Mutating a nanobody against L-dopachrome isomerase

The target is L-dopachrome isomerase from Euechinoidea.

Target sequence: MPTVRAFTNVSKSALPKDFMVNFIDALGKSLNRESKNVTLHFLCDQMLCRGPNDDPMCYVEIFNTCGHGESEEIRQKVIGISDFLKTALKITDGEAVRILFHVIPPHHVGIGTGKILTDFMTK

Starting nanobody, numbered sequentially along its chain: QVQLVESGGALVQPGGSLRLSCAASGFTSSVNTERWYRQAPGKEREWVAGILGKDDRTSYEDSVEGRFTISRDDARNTVYLQMNSLKPEDTAVYYCTKLQDDEHGYVDYEYWGQGTQVTVSS

The predicted pose of the binder on its target:
Amino acid sequence: MPTVRAFTNVSKSALPKDFMVNFIDALGKSLNRESKNVTLHFLCDQMLCRGPNDDPMCYVEIFNTCGHGESEEIRQKVIGISDFLKTALKITDGEAVRILFHVIPPHHVGIGTGKILTDFMTK
Amino acid sequence: QVQLVESGGALVQPGGSLRLSCAASGFTSSVNTERWYRQAPGKEREWVAGILGKDDRTSYEDSVEGRFTISRDDARNTVYLQMNSLKPEDTAVYYCTKLQDDEHGYVDYEYWGQGTQVTVSS
């Protein structure tokens, strides 16, 4: 884990080739996690605006069971993810990329095997 | 089993320098995230510095930036904290930490050393 949900008003047809794989790789690098352990839910064609502004934008939510690091570490993660999204979605204003970091207790995350993530914690 | 061992803590005069070491063993790490924390008597533990990723992205708490430098020697599995221009308020037990994923990549853990005492007094 992490689990990532992202929303954009950019159309699916405007996405660059291999966008999902490249985004997962950018997330893995920026979050310092193996990309195979990143889950991404991406929603394009969304009704989004910032006040009256509806230029290309992206809204990102990142969920993890542990903390995301200290403020300066989170800043480095924001830079890496934002740089990818600005290029891939042709976003010219960095204010149009918003990233929220969420912490979820491990026992609030279940998997389809009937386990919760506290079952994978070692001492 | 994973283990972190800090060393290098000492008594020094204000303005002096120390280099702390943190030797790691037993980590299977694909996650290169190490941090230093400190705790003074009667105070909450505070973050001091971090180094993350294979590209060694560093970050510092405001009061130590410019005076302290975190670095990593991957060949020796050791992280360092170079502390220059030491002040009495830097007196604390210093702890290193290292992040480790579980074998499935579901949960990451922050492992802690036992700490090393740094005392800065005139």
């Amino acid at each position: 884990m992490p689990t990532v949900r992202a929303f954009t008003n950019v159309s699916k047809s405007a996405l660059p080739k291999d966008f999902m794989v490249n985004f997962i790789d950018a997330l893995g690098k920026s979050l310092n996690r193996e990309s195979k352990n990143v889950t991404l839910h991406f929603l394009c064609d969304q009704m989004l605006c910032r006040g009256p502004n509806d230029d290309p934008m992206c809204y990102v939510e990142i969920f993890n069971t542990c903390g995301h690091g200290e403020s300066e570490e989170i800043r480095q993660k924001v830079i890496g993810i934002s740089d990818f999204l600005k290029t891939a979605l042709k976003i010219t204003d960095g204010e149009a990329v918003r990233i929220l970091f969420h912490v979820i207790p491990p026992h609030h995350v279940g998997i389809g095997t009937g386990k919760i993530l506290t079952d994978f914690m070692t001492k | 089993q994973v283990q972190l061992v800090e060393s290098g803590g000492a008594l020094v005069q204000p303005g002096g320098s120390l280099r702390l070491s943190c030797a790691a063993s037993g980590f299977t790490s694909s996650v290169n995230t190490e941090r230093w924390y400190r705790q003074a008597p009667g105070k909450e533990r505070e973050w001091v510095a971090g180094i993350l990723g294979k590209d060694d992205r560093t970050s510092y708490e405001d009061s130590v930036e410019g005076r302290f430098t975190i670095s990593r020697d991957d060949a020796r599995n050791t992280v360092y904290l170079q502390m220059n221009s030491l002040k009495p308020e830097d007196t604390a037990v210093y702890y290193c930490t290292k992040l480790q994923d579980d074998e499935h990549g579901y949960v990451d853990y922050e492992y802690w050393g036992q700490g090393t005492q740094v005392t800065v007094s005139s």

Every structure and binding outcome here is computed rather than measured.

Problem: Where does E34R/L52M/Y109W stand relative to the starting design?

Solution: Ahead in predicted binding, and it becomes the running best. In CDR2, Leu52 lies against target Glu73, whereas Met52 reaches target Asn32 and Lys77. In CDR3, Trp109 gives up the tyrosine's hydrogen bonds to the target backbone but rests on target Thr122 as well as Met121. Position 34 in CDR1 has no steady contact before or after. Binder Val31, Asn32 and Thr58 also gain contacts. Better packing may explain the gain, but no single mutation can take the credit.

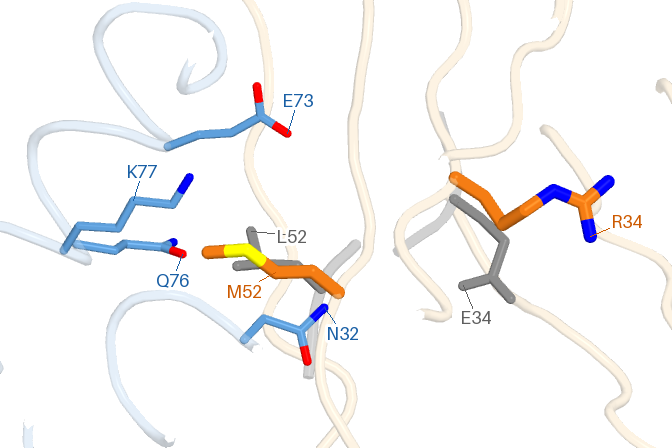
L52M and E34R, with old side chains gray, new ones orange, and target Asn32, Glu73, Gln76 and Lys77 blue. Each close-up shows one of several predicted models, with close polar atoms joined by dashes; the text follows the consensus of the predictions, so the two can differ.

Problem: Is G105P deleterious to binding?

Solution: Yes, the predicted loss is large. Gly105 in CDR3 forms a backbone-to-backbone hydrogen bond with target Met1, and with proline the binder cannot be placed reliably. Proline restricts the backbone and lacks an amide hydrogen, either of which could spoil that pairing.

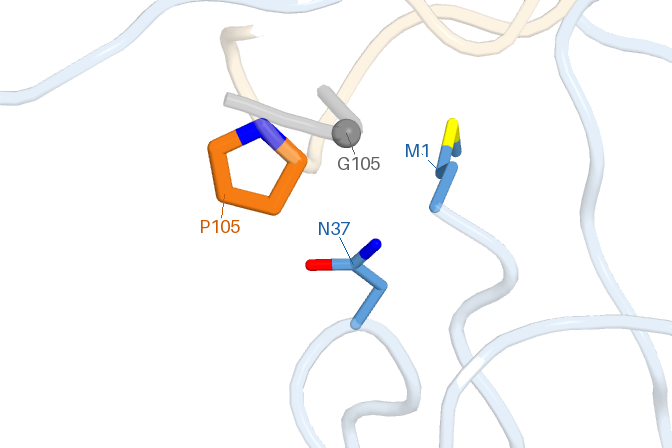
G105P with target Met1 and Asn37.

Problem: In which direction does W109T shift affinity?

Solution: Downward; predicted affinity drops. Trp109 covers target Met121 and Thr122, while threonine only grazes Thr122. Nearby, binder Asp102 leaves target Phe120, and binder Tyr106 loses its backbone bond to target Met1. Despite new contacts elsewhere, the small side chain seems a poor substitute for a broad ring.

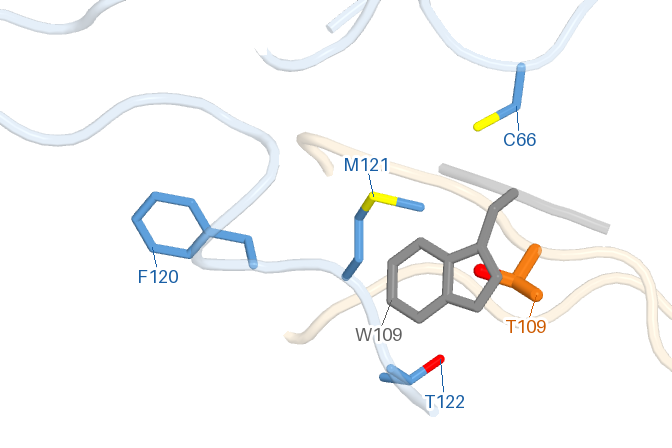
W109T with target Cys66, Phe120, Met121 and Thr122.

Problem: Following R34M/L99K/W109Y, how does the binder compare with the running best?

Solution: It is predicted to bind worse. In CDR3, Leu99 packs against target Cys66, whereas Lys99 hydrogen-bonds to that residue's backbone. Tyr109 keeps target Met121 but loses Thr122, and position 34 still has no steady partner. Reduced packing may be the cost, though these mutations cannot be judged separately.

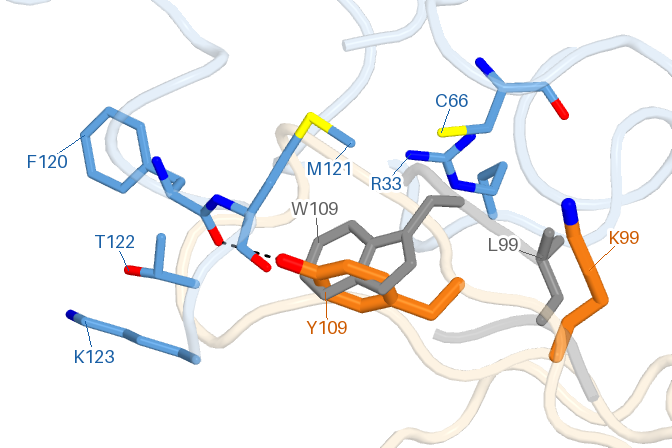
W109Y and L99K with target Arg33, Cys66, Met121 and Thr122.

Problem: Is D108K worth synthesizing if the goal is tighter binding?

Solution: No, it is expected to bind far worse. Asp108 in CDR3 forms a salt bridge with target Arg33, hydrogen-bonds to target Asn64 and Thr65, and touches target Cys66. The lysine variant yields no trustworthy complex, probably because a positive charge beside the arginine turns attraction into repulsion.

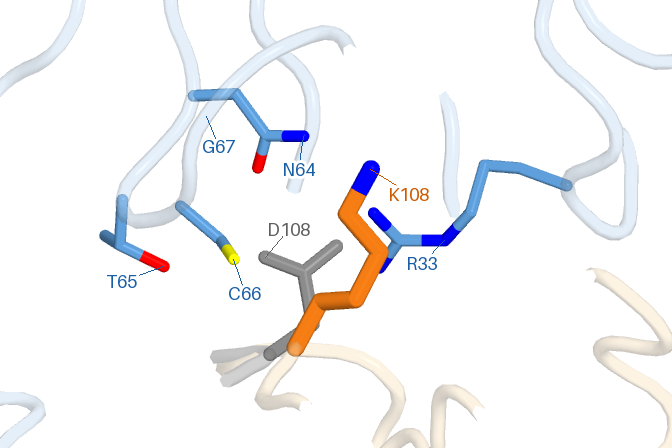
D108K with target Arg33, Asn64, Thr65 and Cys66.

Problem: Would you keep D101S or drop it?

Solution: Keep it; predicted binding improves, and this is the new running best. Asp101 in CDR3 pairs with target Arg33 in the starting design but has no steady contact going into this trial. Ser101 hydrogen-bonds to that arginine, and binder Asp108 gains packing against target Asn64. With Asp108 already supplying a negative charge, a small neutral neighbour may suit the arginine better than another acid.

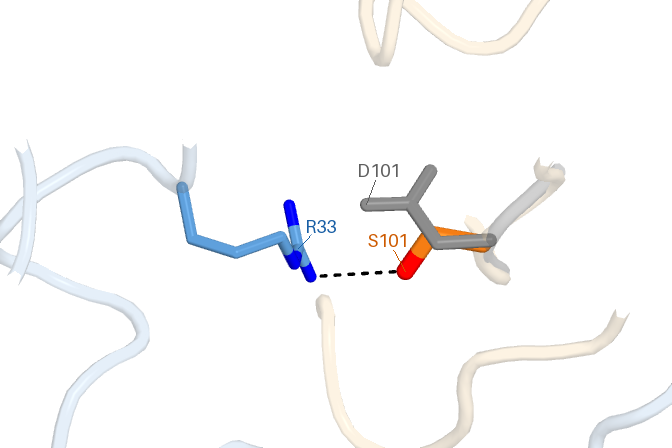
D101S with target Arg33.

Problem: Where does R35I stand relative to the running best?

Solution: Far behind in predicted binding. Arg35 in CDR1 lies against target Glu73 and forms a salt bridge with it, although the like-charged target Lys77 is close. With isoleucine, no dependable binding arrangement emerges. The salt bridge appears to be worth more than any relief from that repulsion.

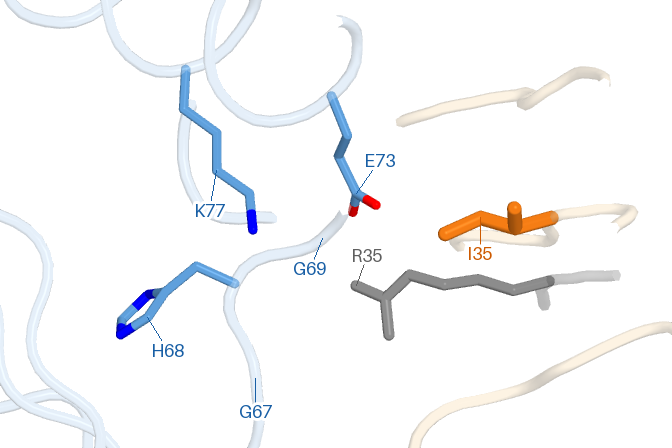
R35I with target His68, Glu73 and Lys77.

Problem: Is R57K/Q100M/D108R deleterious to binding?

Solution: Yes, severely so in the prediction. Beforehand, Arg57 in CDR2 hydrogen-bonds to the backbone of target Lys29 and Ser30, Gln100 in CDR3 brushes target Thr122, and Asp108 pairs with target Arg33. The variant's placement is too uncertain to show new contacts. Charge reversal at 108 is a plausible cause, given D108K, but this trial does not isolate it.

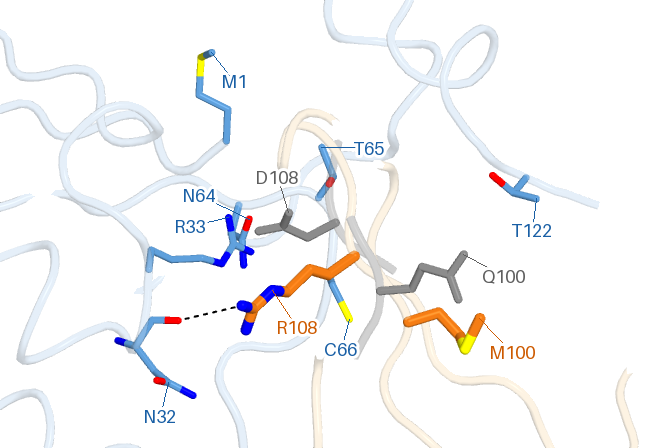
D108R and Q100M with target Arg33, Asn64, Thr65 and Thr122.

Problem: Which way does W109S move affinity?

Solution: Sharply downward, by prediction. Trp109 rests on target Met121 and Thr122, and the serine variant finds no convincing fit. Together with W109T, this suggests that a small polar side chain offers too little nonpolar surface for the target methionine.

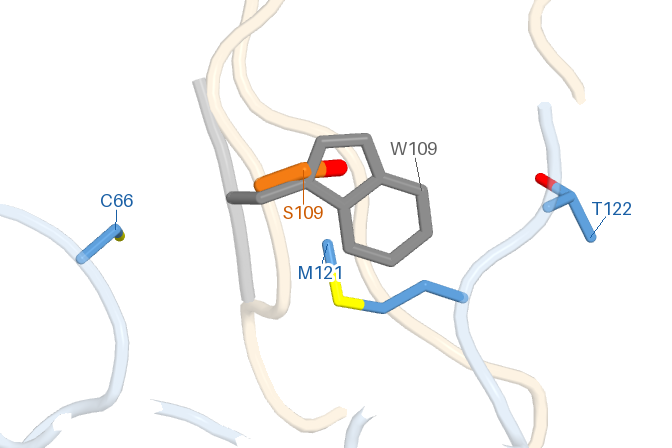
W109S laid onto the earlier design's pose, with target Cys66, Met121 and Thr122.

Problem: After T33E/M52N/D108N, how does binding compare with the running best?

Solution: Modelled binding is weaker. In CDR1, position 33 trades a hydrogen bond to target Asn32 for a salt bridge with target Arg33. Asn52 hydrogen-bonds to target Asn32 in place of the methionine's packing, and Asn108 holds target Arg33 by a hydrogen bond instead of a salt bridge. Binder Asn32, Gly53 and Arg57 also lose hydrogen bonds. The new charge pair apparently cannot repay these combined losses.

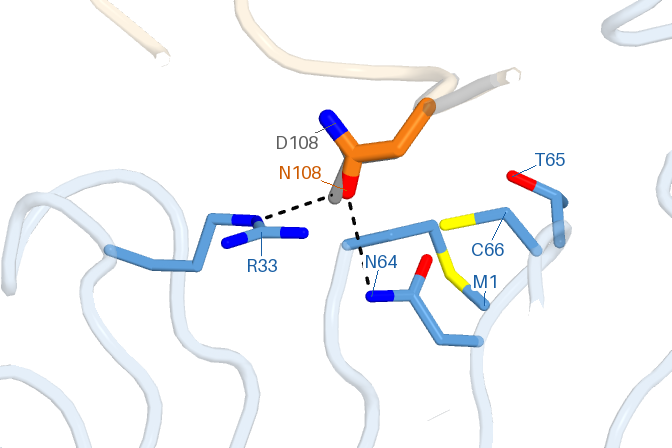
D108N with target Arg33, Asn64, Thr65 and Cys66.

Problem: If you want tighter binding, is R35H worth making?

Solution: No, its predicted binding is far worse. His35 still touches target Glu73 and hydrogen-bonds to it, but the salt bridge is gone, as are the bonds from binder Asn32 to target Asn32 and from binder Thr58 to target Gln76. Histidine is shorter than arginine and mostly uncharged, so reach and charge probably both matter.

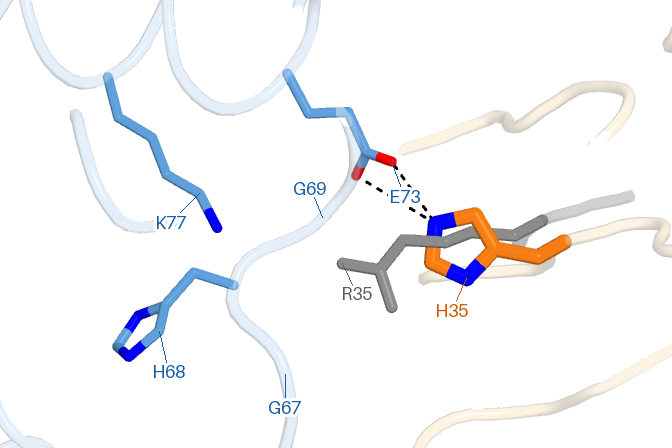
R35H with target His68, Glu73 and Lys77.

Problem: Would you keep D108E or drop it?

Solution: Drop it; predicted binding suffers. Glu108 retains the salt bridge to target Arg33 and the hydrogen bonds to target Asn64 and Thr65. Its packing, however, shifts from target Asn64 to Cys66, and binder Ser101 loses its bond to the arginine. Since the charge is unchanged, the extra length probably fits this site less well.

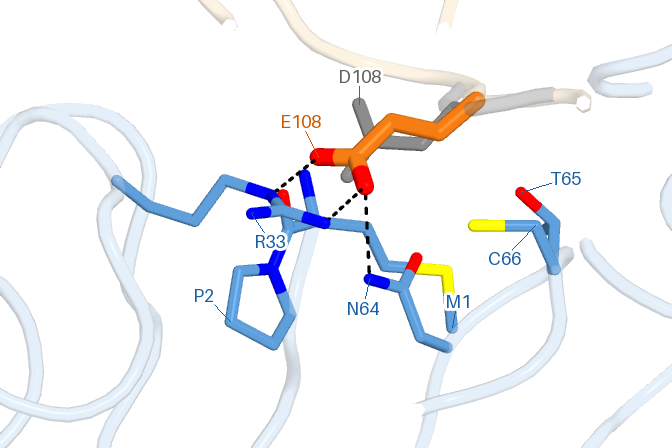
D108E with target Arg33, Asn64, Thr65 and Cys66.

Problem: Where does L99I stand against the running best?

Solution: Ahead in predicted binding, so it is carried forward. Leu99 sits against target Cys66, whereas Ile99 only skims target Arg33 and Cys66. Binder Ser101 loses its bond to target Arg33, and Trp109 no longer rests on target Thr122. The contacts do not explain this gain. Isoleucine branches nearer the backbone and might steady the base of CDR3, but that is conjecture.

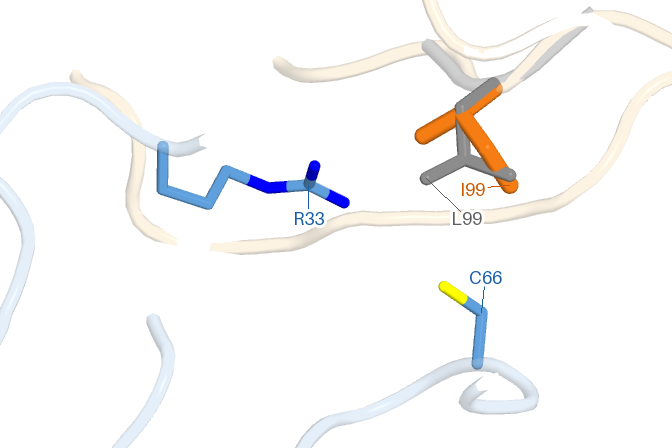
L99I with target Arg33 and Cys66.

Problem: Does D102S/V107A/D108T harm binding?

Solution: Yes, the computed loss is large. All these positions lie in CDR3. Val107 nestles among target Thr65, Pro106, Leu117, Phe120 and Met121, of which alanine reaches only Leu117. Thr108 keeps the hydrogen bonds to target Asn64 and Thr65 but lacks the salt bridge, and Ser102 scarcely meets target Phe120, where Asp102 packs. Lost packing and lost charge could both contribute, in unknown shares.

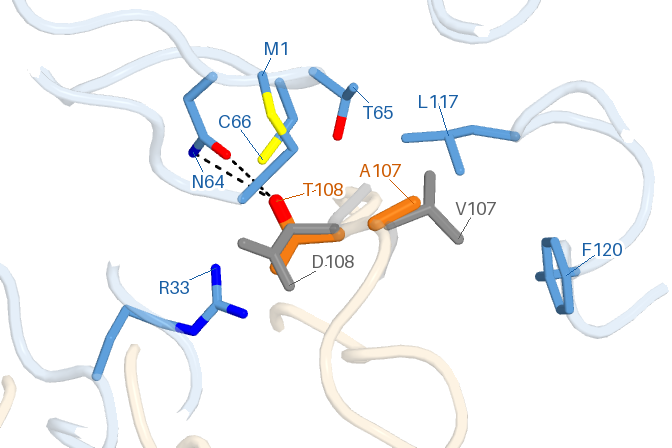
D108T and V107A with target Arg33, Asn64, Thr65, Leu117 and Phe120.

Problem: In which direction does R57L shift affinity?

Solution: Downward; affinity is expected to fall. Arg57 hydrogen-bonds to the backbone of target Lys29 and Ser30, while Leu57 leans on target Gln76 instead. A leucine side chain cannot donate hydrogen bonds, and neither its packing nor a new bond from binder Tyr111 to the backbone of target Thr122 seems to compensate.

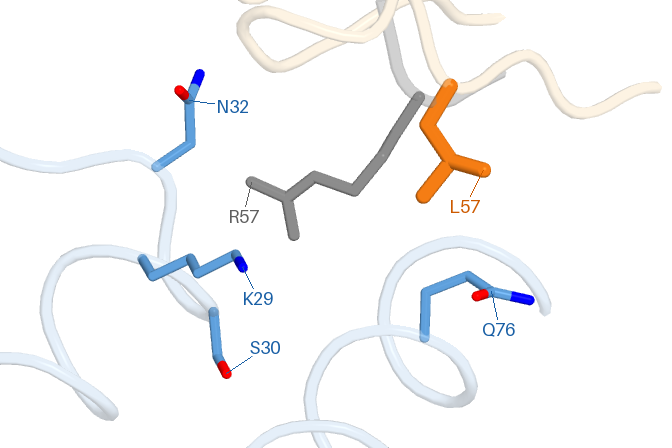
R57L with target Lys29, Ser30, Asn32 and Gln76.

Problem: Following R35K/I99L/W109Y, how does the binder compare with the running best?

Solution: It is predicted to bind far worse. Lys35 touches target Glu73 but, despite its charge, forms no salt bridge. Leu99 returns to target Cys66, undoing a favorable mutation, and Tyr109 keeps target Met121 while bonding to the backbone of target Thr122. The missing salt bridge echoes R35H, though the blame cannot be divided here.

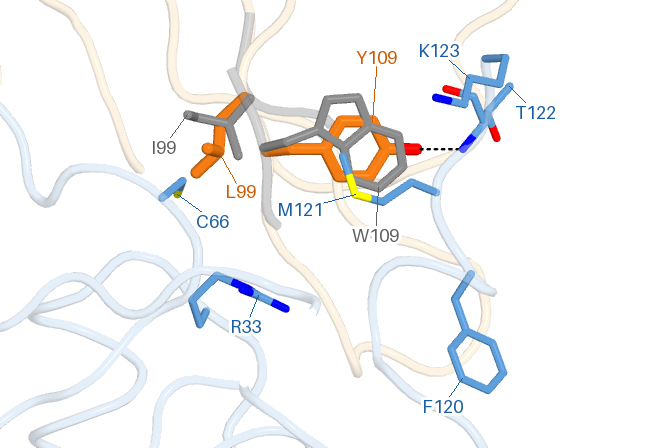
W109Y and I99L with target Arg33, Cys66, Met121 and Thr122.

The overall best design carries E34R/L52M/L99I/D101S/Y109W. It has a confidently modelled interface and is predicted to bind far better than the start.

Final sequence: QVQLVESGGALVQPGGSLRLSCAASGFTSSVNTRRWYRQAPGKEREWVAGIMGKDDRTSYEDSVEGRFTISRDDARNTVYLQMNSLKPEDTAVYYCTKIQSDEHGYVDWEYWGQGTQVTVSS

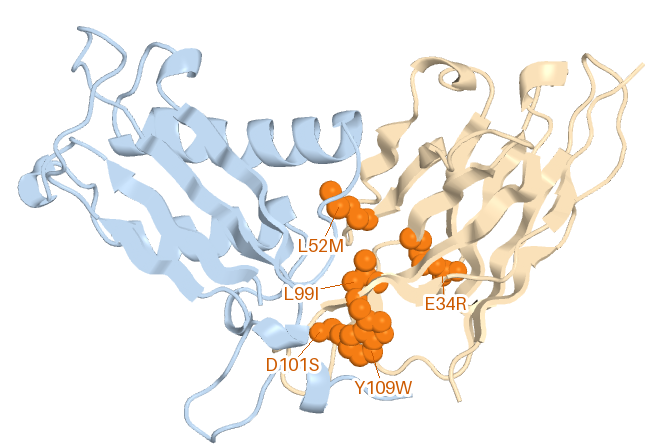
The whole final complex, with the target pale blue, the binder pale orange, and side chains that differ from the start as orange spheres.

What, then, does this target want from a binder? The predictions favor arginine at binder position 35, paired with target Glu73, and aspartate at 108, paired with target Arg33 and bonded to target Asn64 and Thr65. They also favor arginine at 57 to reach the target backbone, glycine over proline at 105 beside target Met1, and a broad tryptophan at 109 against target Met121. Serine does better than aspartate at 101, and isoleucine better than leucine at 99, although neither has a firm contact in the final complex. Valine at 107, among largely nonpolar target residues, and methionine at 52 look useful, but are only tested alongside other mutations.

The predictions disfavor reversing the charge or lengthening the side chain at 108, losing the salt bridge at 35, putting leucine at 57 or proline at 105, and shrinking 109 to a small polar residue.